Biochemist: The target is a winged helix-turn-helix transcriptional regulator from Brucella, and the binder is an antibody Fv, numbered sequentially along each chain.

Target: MTIHHNYSELNENALSTARFLVGFANPTRLRILSRLLDGECSVGDMAEWLNISQSALSQHLAKLRELQLVATRRHRQTIFYSAASPHIELLLSTLNGLRLPKADIQDINIGAYPRHA

Starting design: VH: DVQLQESGPSLVKPSQTLSLTCSVTGDSITRGYWSWIRKFPGNRLEYMGYVRSGGVTYYNPSLKSRISITRDTSKNQYYLDLNSVTTEDTATYYCANLRRNYWGQGTLVTVSA VL: DIVLTQSPATLSVTPGNSVSLSCRASQSIGLFLHWYQQKSHESPRLLIKYVSQSLSGIPSRFRGRGRGTRFRLSINSVETEDFGMYFCQQRDLKTATFGGGTKLEIK

Predicted starting complex, target first:
């Protein structure tokens, strides 16, 4: 009996799916998205919490805005970021359940993603 | 060991305002979504709304004109005010943070003349 | 507004038998469906999030499945501690809605 379940929706939406996943394919962006599930956060507070330069943070936030994973709100001279997709928590919850092996930068190319700072 | 504890009057007269306090220990309310849920005598649950960082709120449309949820971060407490209550507002009221799976023990509030 | 309809309203079962509880959404909610248990005089307890992701410490006899508008919670070999109310919940970033509940009681 042939199972009729294939990944036809995923295949038809492969470009959108891959772009969505790019938002998560970085340790800093994973931390940003996880923090934003608790509510909005200013750029200054986020840079301090992550212990990275505002220049490096700005590049990550620009990518997340481009991917429509975050939204902004301005209050006077402060910009606040918030999560803009309900799929963020679902994906992070799923990934957290996978129990992936600990990464060693020398053994796996995940941590070789270029960083600005 | 995070604890949420509801407090307030157990009896409220119709047309008055029902006011409850949720006291949170073991975690800060400055971040996250801090909610009120109620359970009616028939065991139906109703999500009432939340307050989050910056004092931003969401209210169930069925309650929108009557409900206010506020917080005091210096006391680590958040509050429910439900105006113009009727006997149909008799319920057990819970404070909760659903994403973090925190629940208070609930407090029964009876609305009766 | 999203309405969650649970059935049956009451389900009587002899311990050791298996049951399946139903939750239907008025429109597609994807995988944003969660299951709670509430025993007498206790607060609701989250069992399963996102249809099928069991929380730590939840017995493996609890299993969820579904997507879109139709969801089920299965309890294999019901134990006496499982009796009580079961609620489905739709939740996203901004809103939450509960179903009407299913009472699981001893036959």
């Amino acid at each position: 009996m042939t199972i009729h379940h294939n990944y036809s929706e995923l295949n038809e939406n492969a470009l959108s799916t891959a772009r969505f996943l790019v938002g998560f394919a970085n340790p800093t962006r994973l931390r940003i998205l996880s923090r934003l599930l608790d509510g909005e956060c200013s750029v200054g507070d986020m840079a301090e919490w992550l212990n990275i330069s505002q220049s490096a943070l700005s590049q990550h936030l620009a990518k997340l805005r481009e991917l429509q994973l975050v939204a902004t709100r301005r209050h006077r001279q402060t910009i606040f970021y918030s999560a803009a997709s309900p799929h963020i928590e679902l994906l992070l919850s799923t990934l957290n359940g996978l129990r992936l092996p600990k990464a060693d930068i020398q053994d796996i190319n995940i941590g070789a993603y270029p960083r600005h700072a | 060991d995070v604890q949420l504890q509801e407090s307030g009057p157990s009896l409220v007269k119709p047309s008055q305002t029902l006011s409850l306090t949720c006291s949170v220990t073991g975690d800060s309310i400055t971040r996250g979504y801090w909610s009120w849920i109620r359970k009616f005598p028939g065991n139906r649950l109703e999500y009432m709304g939340y307050v989050r960082s910056g004092g931003v709120t969401y209210y169930n449309p069925s309650l929108k004109s009557r409900i206010s949820i506020t917080r005091d971060t210096s006391k680590n407490q958040y509050y429910l005010d439900l105006n113009s209550v009727t006997t149909e507002d008799t319920a057990t009221y819970y404070c909760a943070n659903l994403r973090r799976n925190y629940w208070g023990q609930g407090t029964l509030v009876t609305v009766s003349a | 507004d999203i309405v969650l309809t649970q059935s049956p309203a009451t389900l009587s079962v002899t311990p050791g038998n298996s049951v399946s509880l139903s939750c239907r959404a008025s429109q597609s909610i994807g995988l944003f469906l969660h299951w709670y248990q509430q025993k007498s005089h206790e607060s609701p307890r989250l069992l399963i999030k996102y249809v099928s992701q069991s929380l730590s410490g939840i017995p493996s006899r609890f299993r969820g499945r579904g997507r879109g508008t139709r969801f089920r919670l299965s309890i294999n070999s019901v134990e006496t501690e499982d009796f009580g109310m079961y609620f489905c919940q739709q939740r996203d970033l901004k809103t939450a809605t509960f179903g009407g509940g299913t009472k699981l009681e001893i036959k």

How does it sit?

Structural biologist: The heavy chain meets target R35, L37 and D38 and reaches E89, while the light chain covers the helical stretch from P86 to T94. Every structure and outcome here is computed, with no affinity measured.

Biochemist: Take heavy S53R + light Y50R + light Q53S. Heavy S53 grazes target E40. Light Y50 hydrogen-bonds to E89 and packs against E89, L90 and S93, and light Q53 hydrogen-bonds to S93 and T94. I claim this mutant binds better. Agree?

Structural biologist: Disagree; it is predicted to bind far worse, with no reliable pose. Disturbing the light chain's hold on the helix may be responsible, but the edits come together.

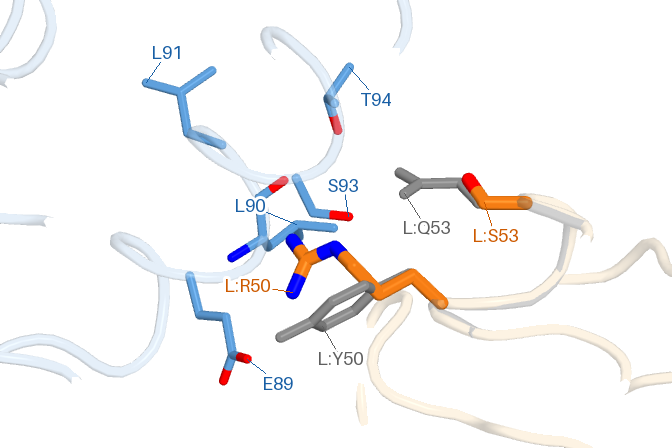
Light Y50R + Q53S overlaid on the parent's pose near target E89, L90, S93 and T94, with old side chains gray, new ones orange and target residues blue. These views use one predicted model apiece and draw its polar contacts as dashes; the text follows the consensus of the predictions, so the two can differ.

Biochemist: Light G30, in CDR-L1, has no steady contact. What's the verdict on G30E?

Structural biologist: Favorable: stronger predicted binding. The glutamate rests against target H87 and hydrogen-bonds to it, apparently reaching a partner that glycine cannot. This becomes the parent.

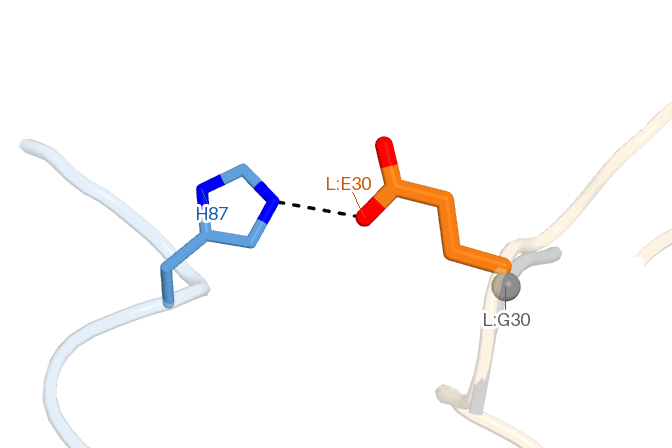
Light G30E beside target H87.

Biochemist: In CDR-H2, heavy R52 forms a salt bridge with target E40, S53 brushes it, and G54 has no steady contact. Is R52D + S53N + G54R a help, a hindrance or neither?

Structural biologist: A predicted help, and all three carry forward. D52 lets go, but N53 packs against target G39 and hydrogen-bonds to E40's backbone. R54 takes over the salt bridge, despite the like charge of target R73 nearby. Light R91 also pairs with E89, and light L93 gains L37 and E89, so the benefit may be spread out.

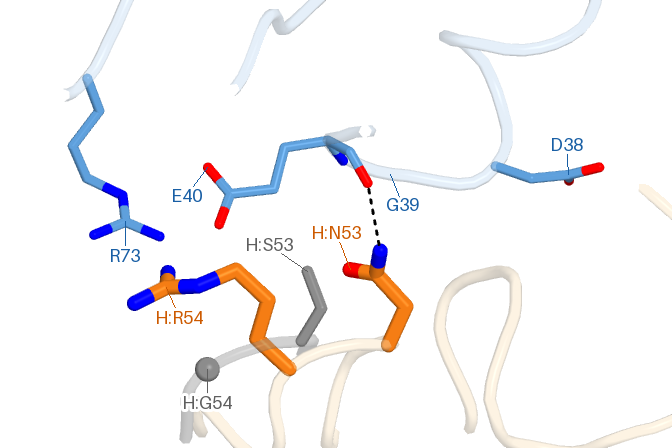
Heavy S53N + G54R near target G39, E40 and R73.

Biochemist: Heavy R99, in CDR-H3, packs against target L37 and E89, hydrogen-bonds to L37's backbone and pairs with D38. What happens with R99N?

Structural biologist: Predicted binding goes down. Asparagine only skims L37 and E89, and probably lacks the reach and charge for this acidic patch. Heavy R31 picks up D38, but light L93 loses L37.

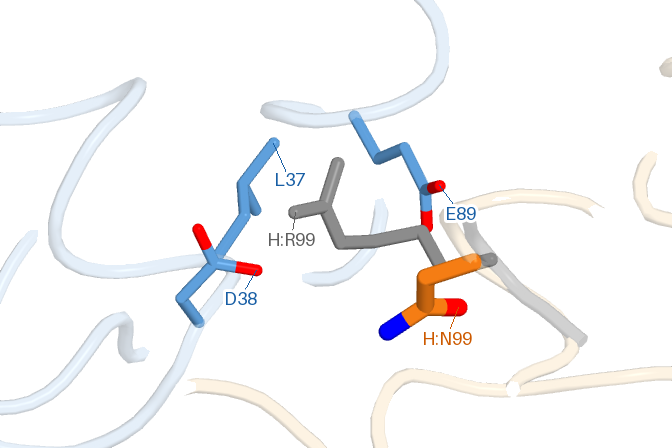
Heavy R99N with target L37, D38 and E89.

Biochemist: Heavy R31, in CDR-H1, now just grazes target R35 and D38, while light R91, in CDR-L3, pairs with E89. With only heavy R31Y + light R91D changed, would binding stay the same?

Structural biologist: No, it is expected to decrease. Y31 packs against R35, but D91 makes no steady contact, and light L93 slips from L37 and E89 to P86. Although heavy R99 pairs with E89 instead, an aspartate plausibly suits that acidic neighborhood poorly. Neither edit is isolated.

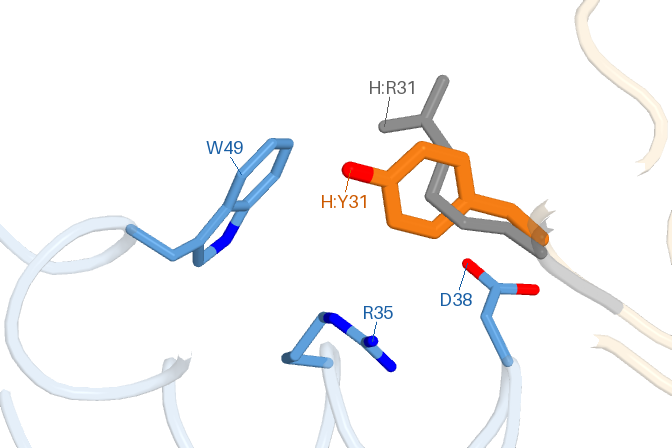
Heavy R31Y near target R35 and D38.

Biochemist: Heavy R54 lies against target E40 and pairs with it, close to R73. Does R54Y make the binder stick better?

Structural biologist: No, it worsens predicted binding. Tyrosine packs against E40 and F80, but the salt bridge goes and heavy N53 leaves G39. Heavy D52 also sits near E40, so the positive charge may have been offsetting two acids.

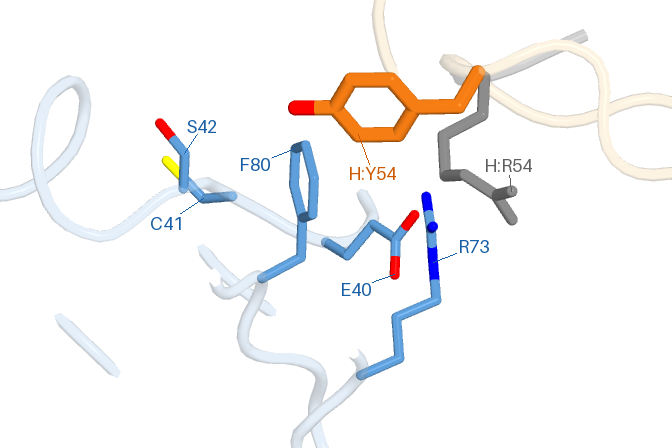
Heavy R54Y among target E40, R73 and F80.

Biochemist: Light Y50 holds target E89, L90 and S93, light R91 pairs with E89, and light L93 contacts L37 and E89. My claim is that Y50K + R91F + L93P beats the parent.

Structural biologist: I disagree; the prediction is far worse, and no pose is trustworthy. Changing three of E89's partners at once may simply remove too much.

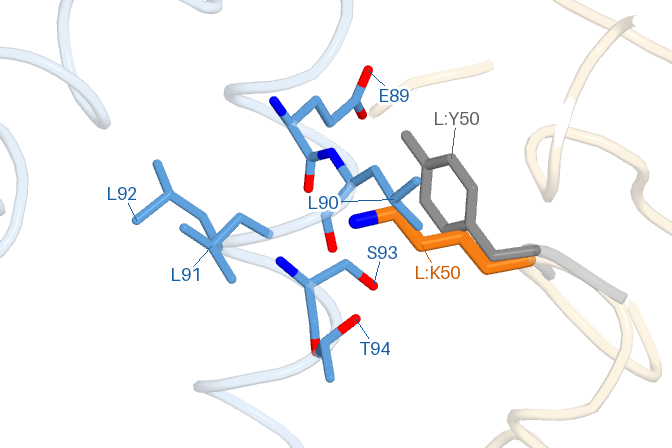
Light Y50K overlaid on the parent's pose near target E89, L90 and S93.

Biochemist: Light F32, in CDR-L1, nestles against target P86, H87 and L90. Your verdict on F32K?

Structural biologist: Unfavorable: weaker modelled binding. Lysine hardly reaches P86, and light E30 loses its hydrogen bond to H87. This largely nonpolar patch seems to prefer a ring to a flexible, charged chain.

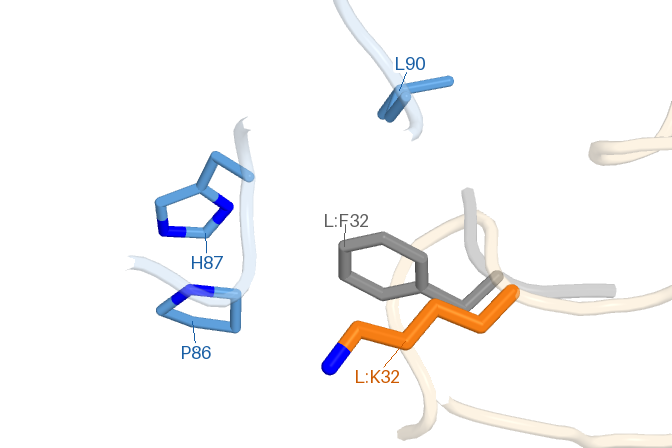
Light F32K facing target P86, H87 and L90.

Biochemist: Would light Y50L alone help or hinder? That CDR-L2 tyrosine hydrogen-bonds to target E89 and covers E89, L90 and S93.

Structural biologist: It is a predicted hindrance. Leucine keeps only L90. Being hydrophobic seems insufficient here, where tyrosine offers both a broad ring and a hydroxyl.

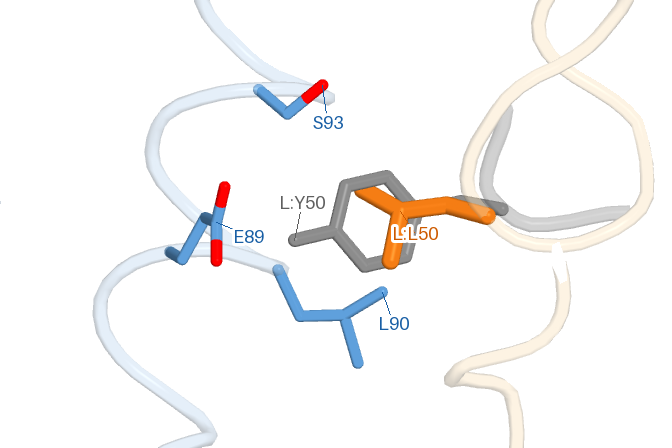
Light Y50L with target E89, L90 and S93.

Biochemist: Heavy Y33 skims target L37 and G39, heavy R54 pairs with E40, and light Y50 grips E89, L90 and S93. What happens with heavy Y33D + heavy R54K + light Y50P?

Structural biologist: Computed binding falls sharply, leaving no dependable pose. Losing Y50 is a plausible contributor, given the leucine result, but the blame cannot be divided.

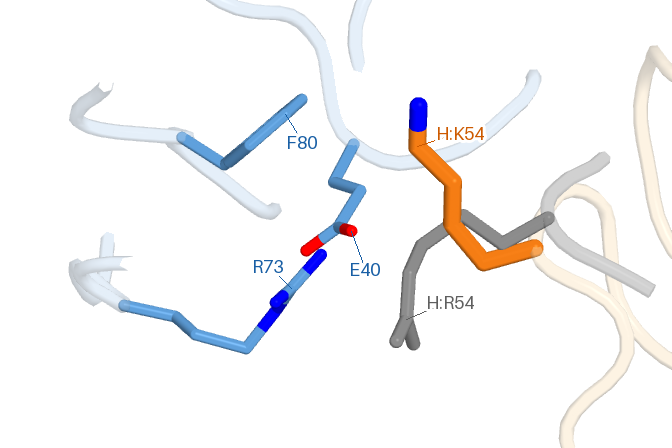
Heavy R54K near target E40, R73 and F80.

Biochemist: Heavy N53 touches target G39 and bonds to E40's backbone, and R54 pairs with E40's side chain. Would N53S + R54A leave binding unchanged?

Structural biologist: No, it is predicted to drop. Serine keeps the backbone bond but loses G39, alanine scarcely meets E40, and light L93 moves from L37 and E89 to P86. The shorter pair probably covers too little of this loop.

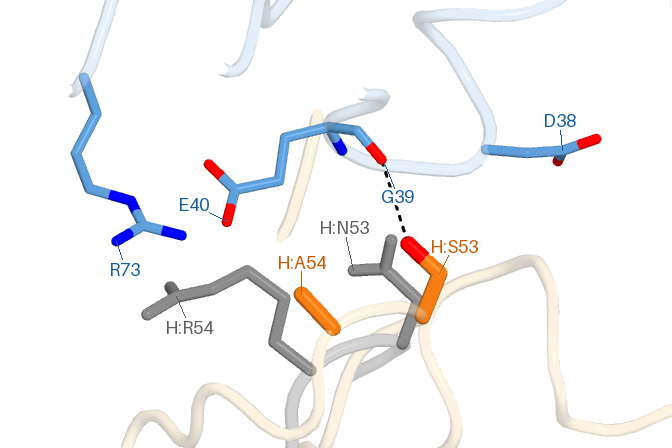
Heavy N53S + R54A by target G39 and E40.

Biochemist: Heavy R31 grazes target R35 and D38, and heavy R100, in CDR-H3, forms a salt bridge with D38. Does R31L + R100I tighten binding?

Structural biologist: Yes, predicted binding improves, making this the parent. L31 packs against R35, perhaps helped by removing a like charge. Yet I100 has no steady contact, and heavy R99 loses its bond to L37's backbone. The contacts don't fully explain the gain, and neither edit can claim it alone.

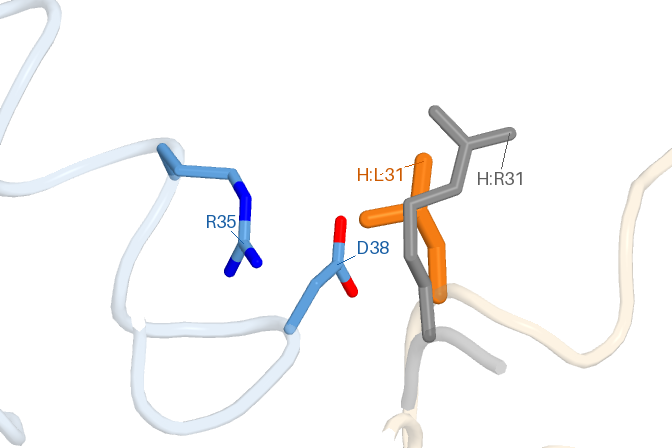
Heavy R31L near target R35 and D38.

Biochemist: In this parent, heavy R54 packs against target E40 and F80 and pairs with E40, still near R73. I claim R54K alone is better.

Structural biologist: Disagree; it is predicted to be about equal, so arginine stays. Lysine keeps the packing without the salt bridge, and heavy L31 gains a backbone hydrogen bond to target R115. Since tyrosine fared worse, a long, positive side chain may matter more than that particular bridge.

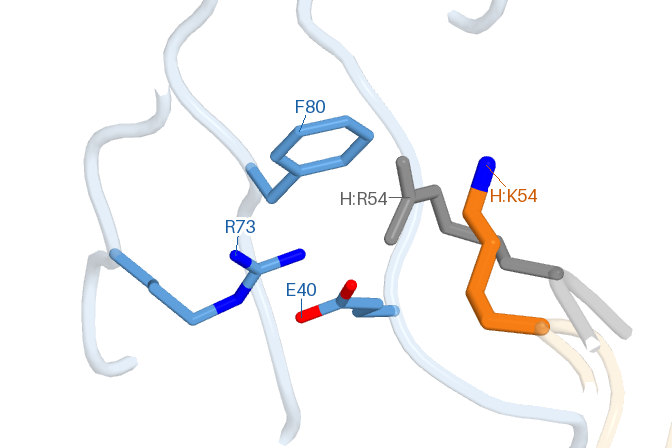
Heavy R54K against target E40, R73 and F80.

Biochemist: Light R91 still pairs with target E89. What's the verdict on R91G?

Structural biologist: Unfavorable: weaker computed binding. Glycine makes no steady contact, and light L93 loses L37. The arginine likely both matches E89's charge and helps seat its loop.

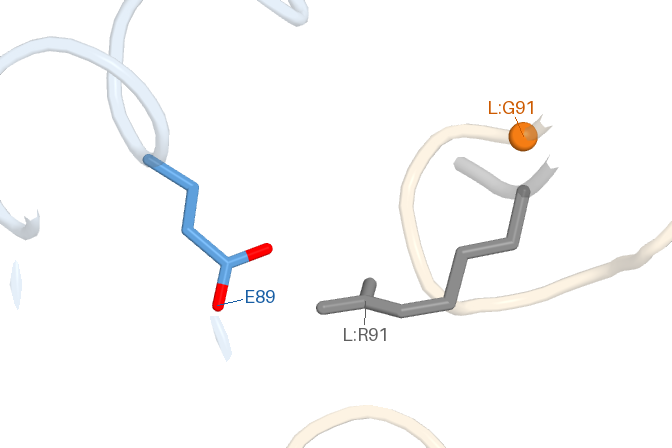
Light R91G opposite target E89.

Biochemist: Light K49, in the framework, hydrogen-bonds to target S93, and light R91 has that E89 bridge. Is K49T + R91H a help, a hindrance or neither?

Structural biologist: A large predicted hindrance. Threonine only brushes S93, histidine offers E89 a hydrogen bond in place of the salt bridge, and light L93 trades L37 and E89 for P86. Both shorter side chains may contribute.

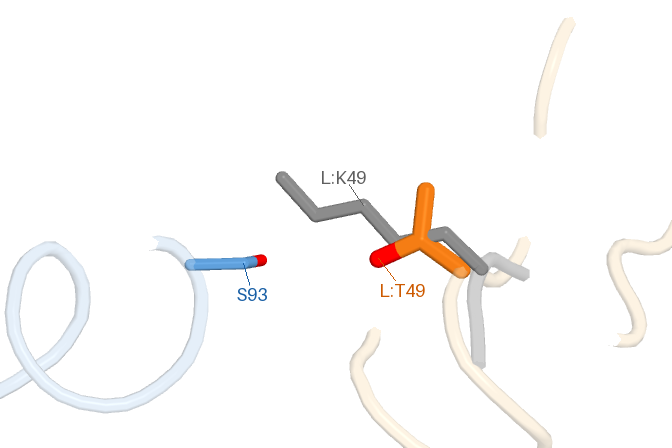
Light K49T beside target S93.

Biochemist: Which design is best overall?

Structural biologist: The one with light G30E and heavy R31L + R52D + S53N + G54R + R100I. It is predicted to bind far better than the start, with a confidently modelled interface.

Final design: VH: DVQLQESGPSLVKPSQTLSLTCSVTGDSITLGYWSWIRKFPGNRLEYMGYVDNRGVTYYNPSLKSRISITRDTSKNQYYLDLNSVTTEDTATYYCANLRINYWGQGTLVTVSA VL: DIVLTQSPATLSVTPGNSVSLSCRASQSIELFLHWYQQKSHESPRLLIKYVSQSLSGIPSRFRGRGRGTRFRLSINSVETEDFGMYFCQQRDLKTATFGGGTKLEIK

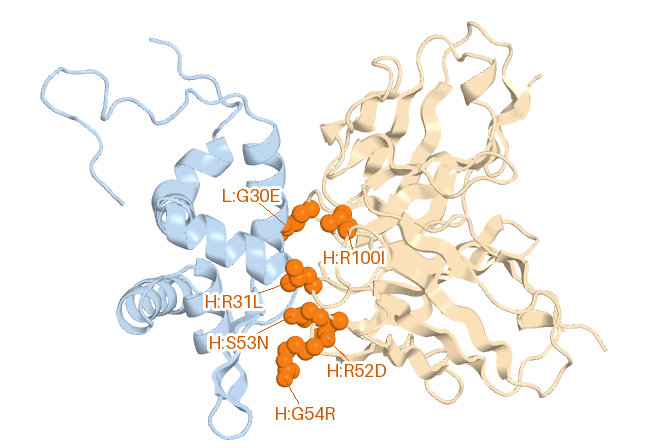
The final complex, with the target pale blue, the binder pale orange and side chains that differ from the start as orange spheres.

Biochemist: So what does this target want?

Structural biologist: The predictions favor long, positive side chains facing its acids: heavy R99 at D38, arginine or lysine at heavy 54 by E40, and light R91 at E89. They favor aromatic rings on the helical stretch, light F32 and Y50, with light E30 bonding to H87.

Heavy L31 against R35 and N53 along G39 and E40 fit too, though neither is tested alone. The same goes for light K49 and Q53 at S93 and T94, and light L93 at L37 and E89. Light R67 also pairs with target E9, but is never varied.

Avoid giving up those two rings or stripping the charge from heavy 54, heavy 99 or light 91. Not every salt bridge needs keeping, though: heavy R100's disappears in a mutant predicted to bind better.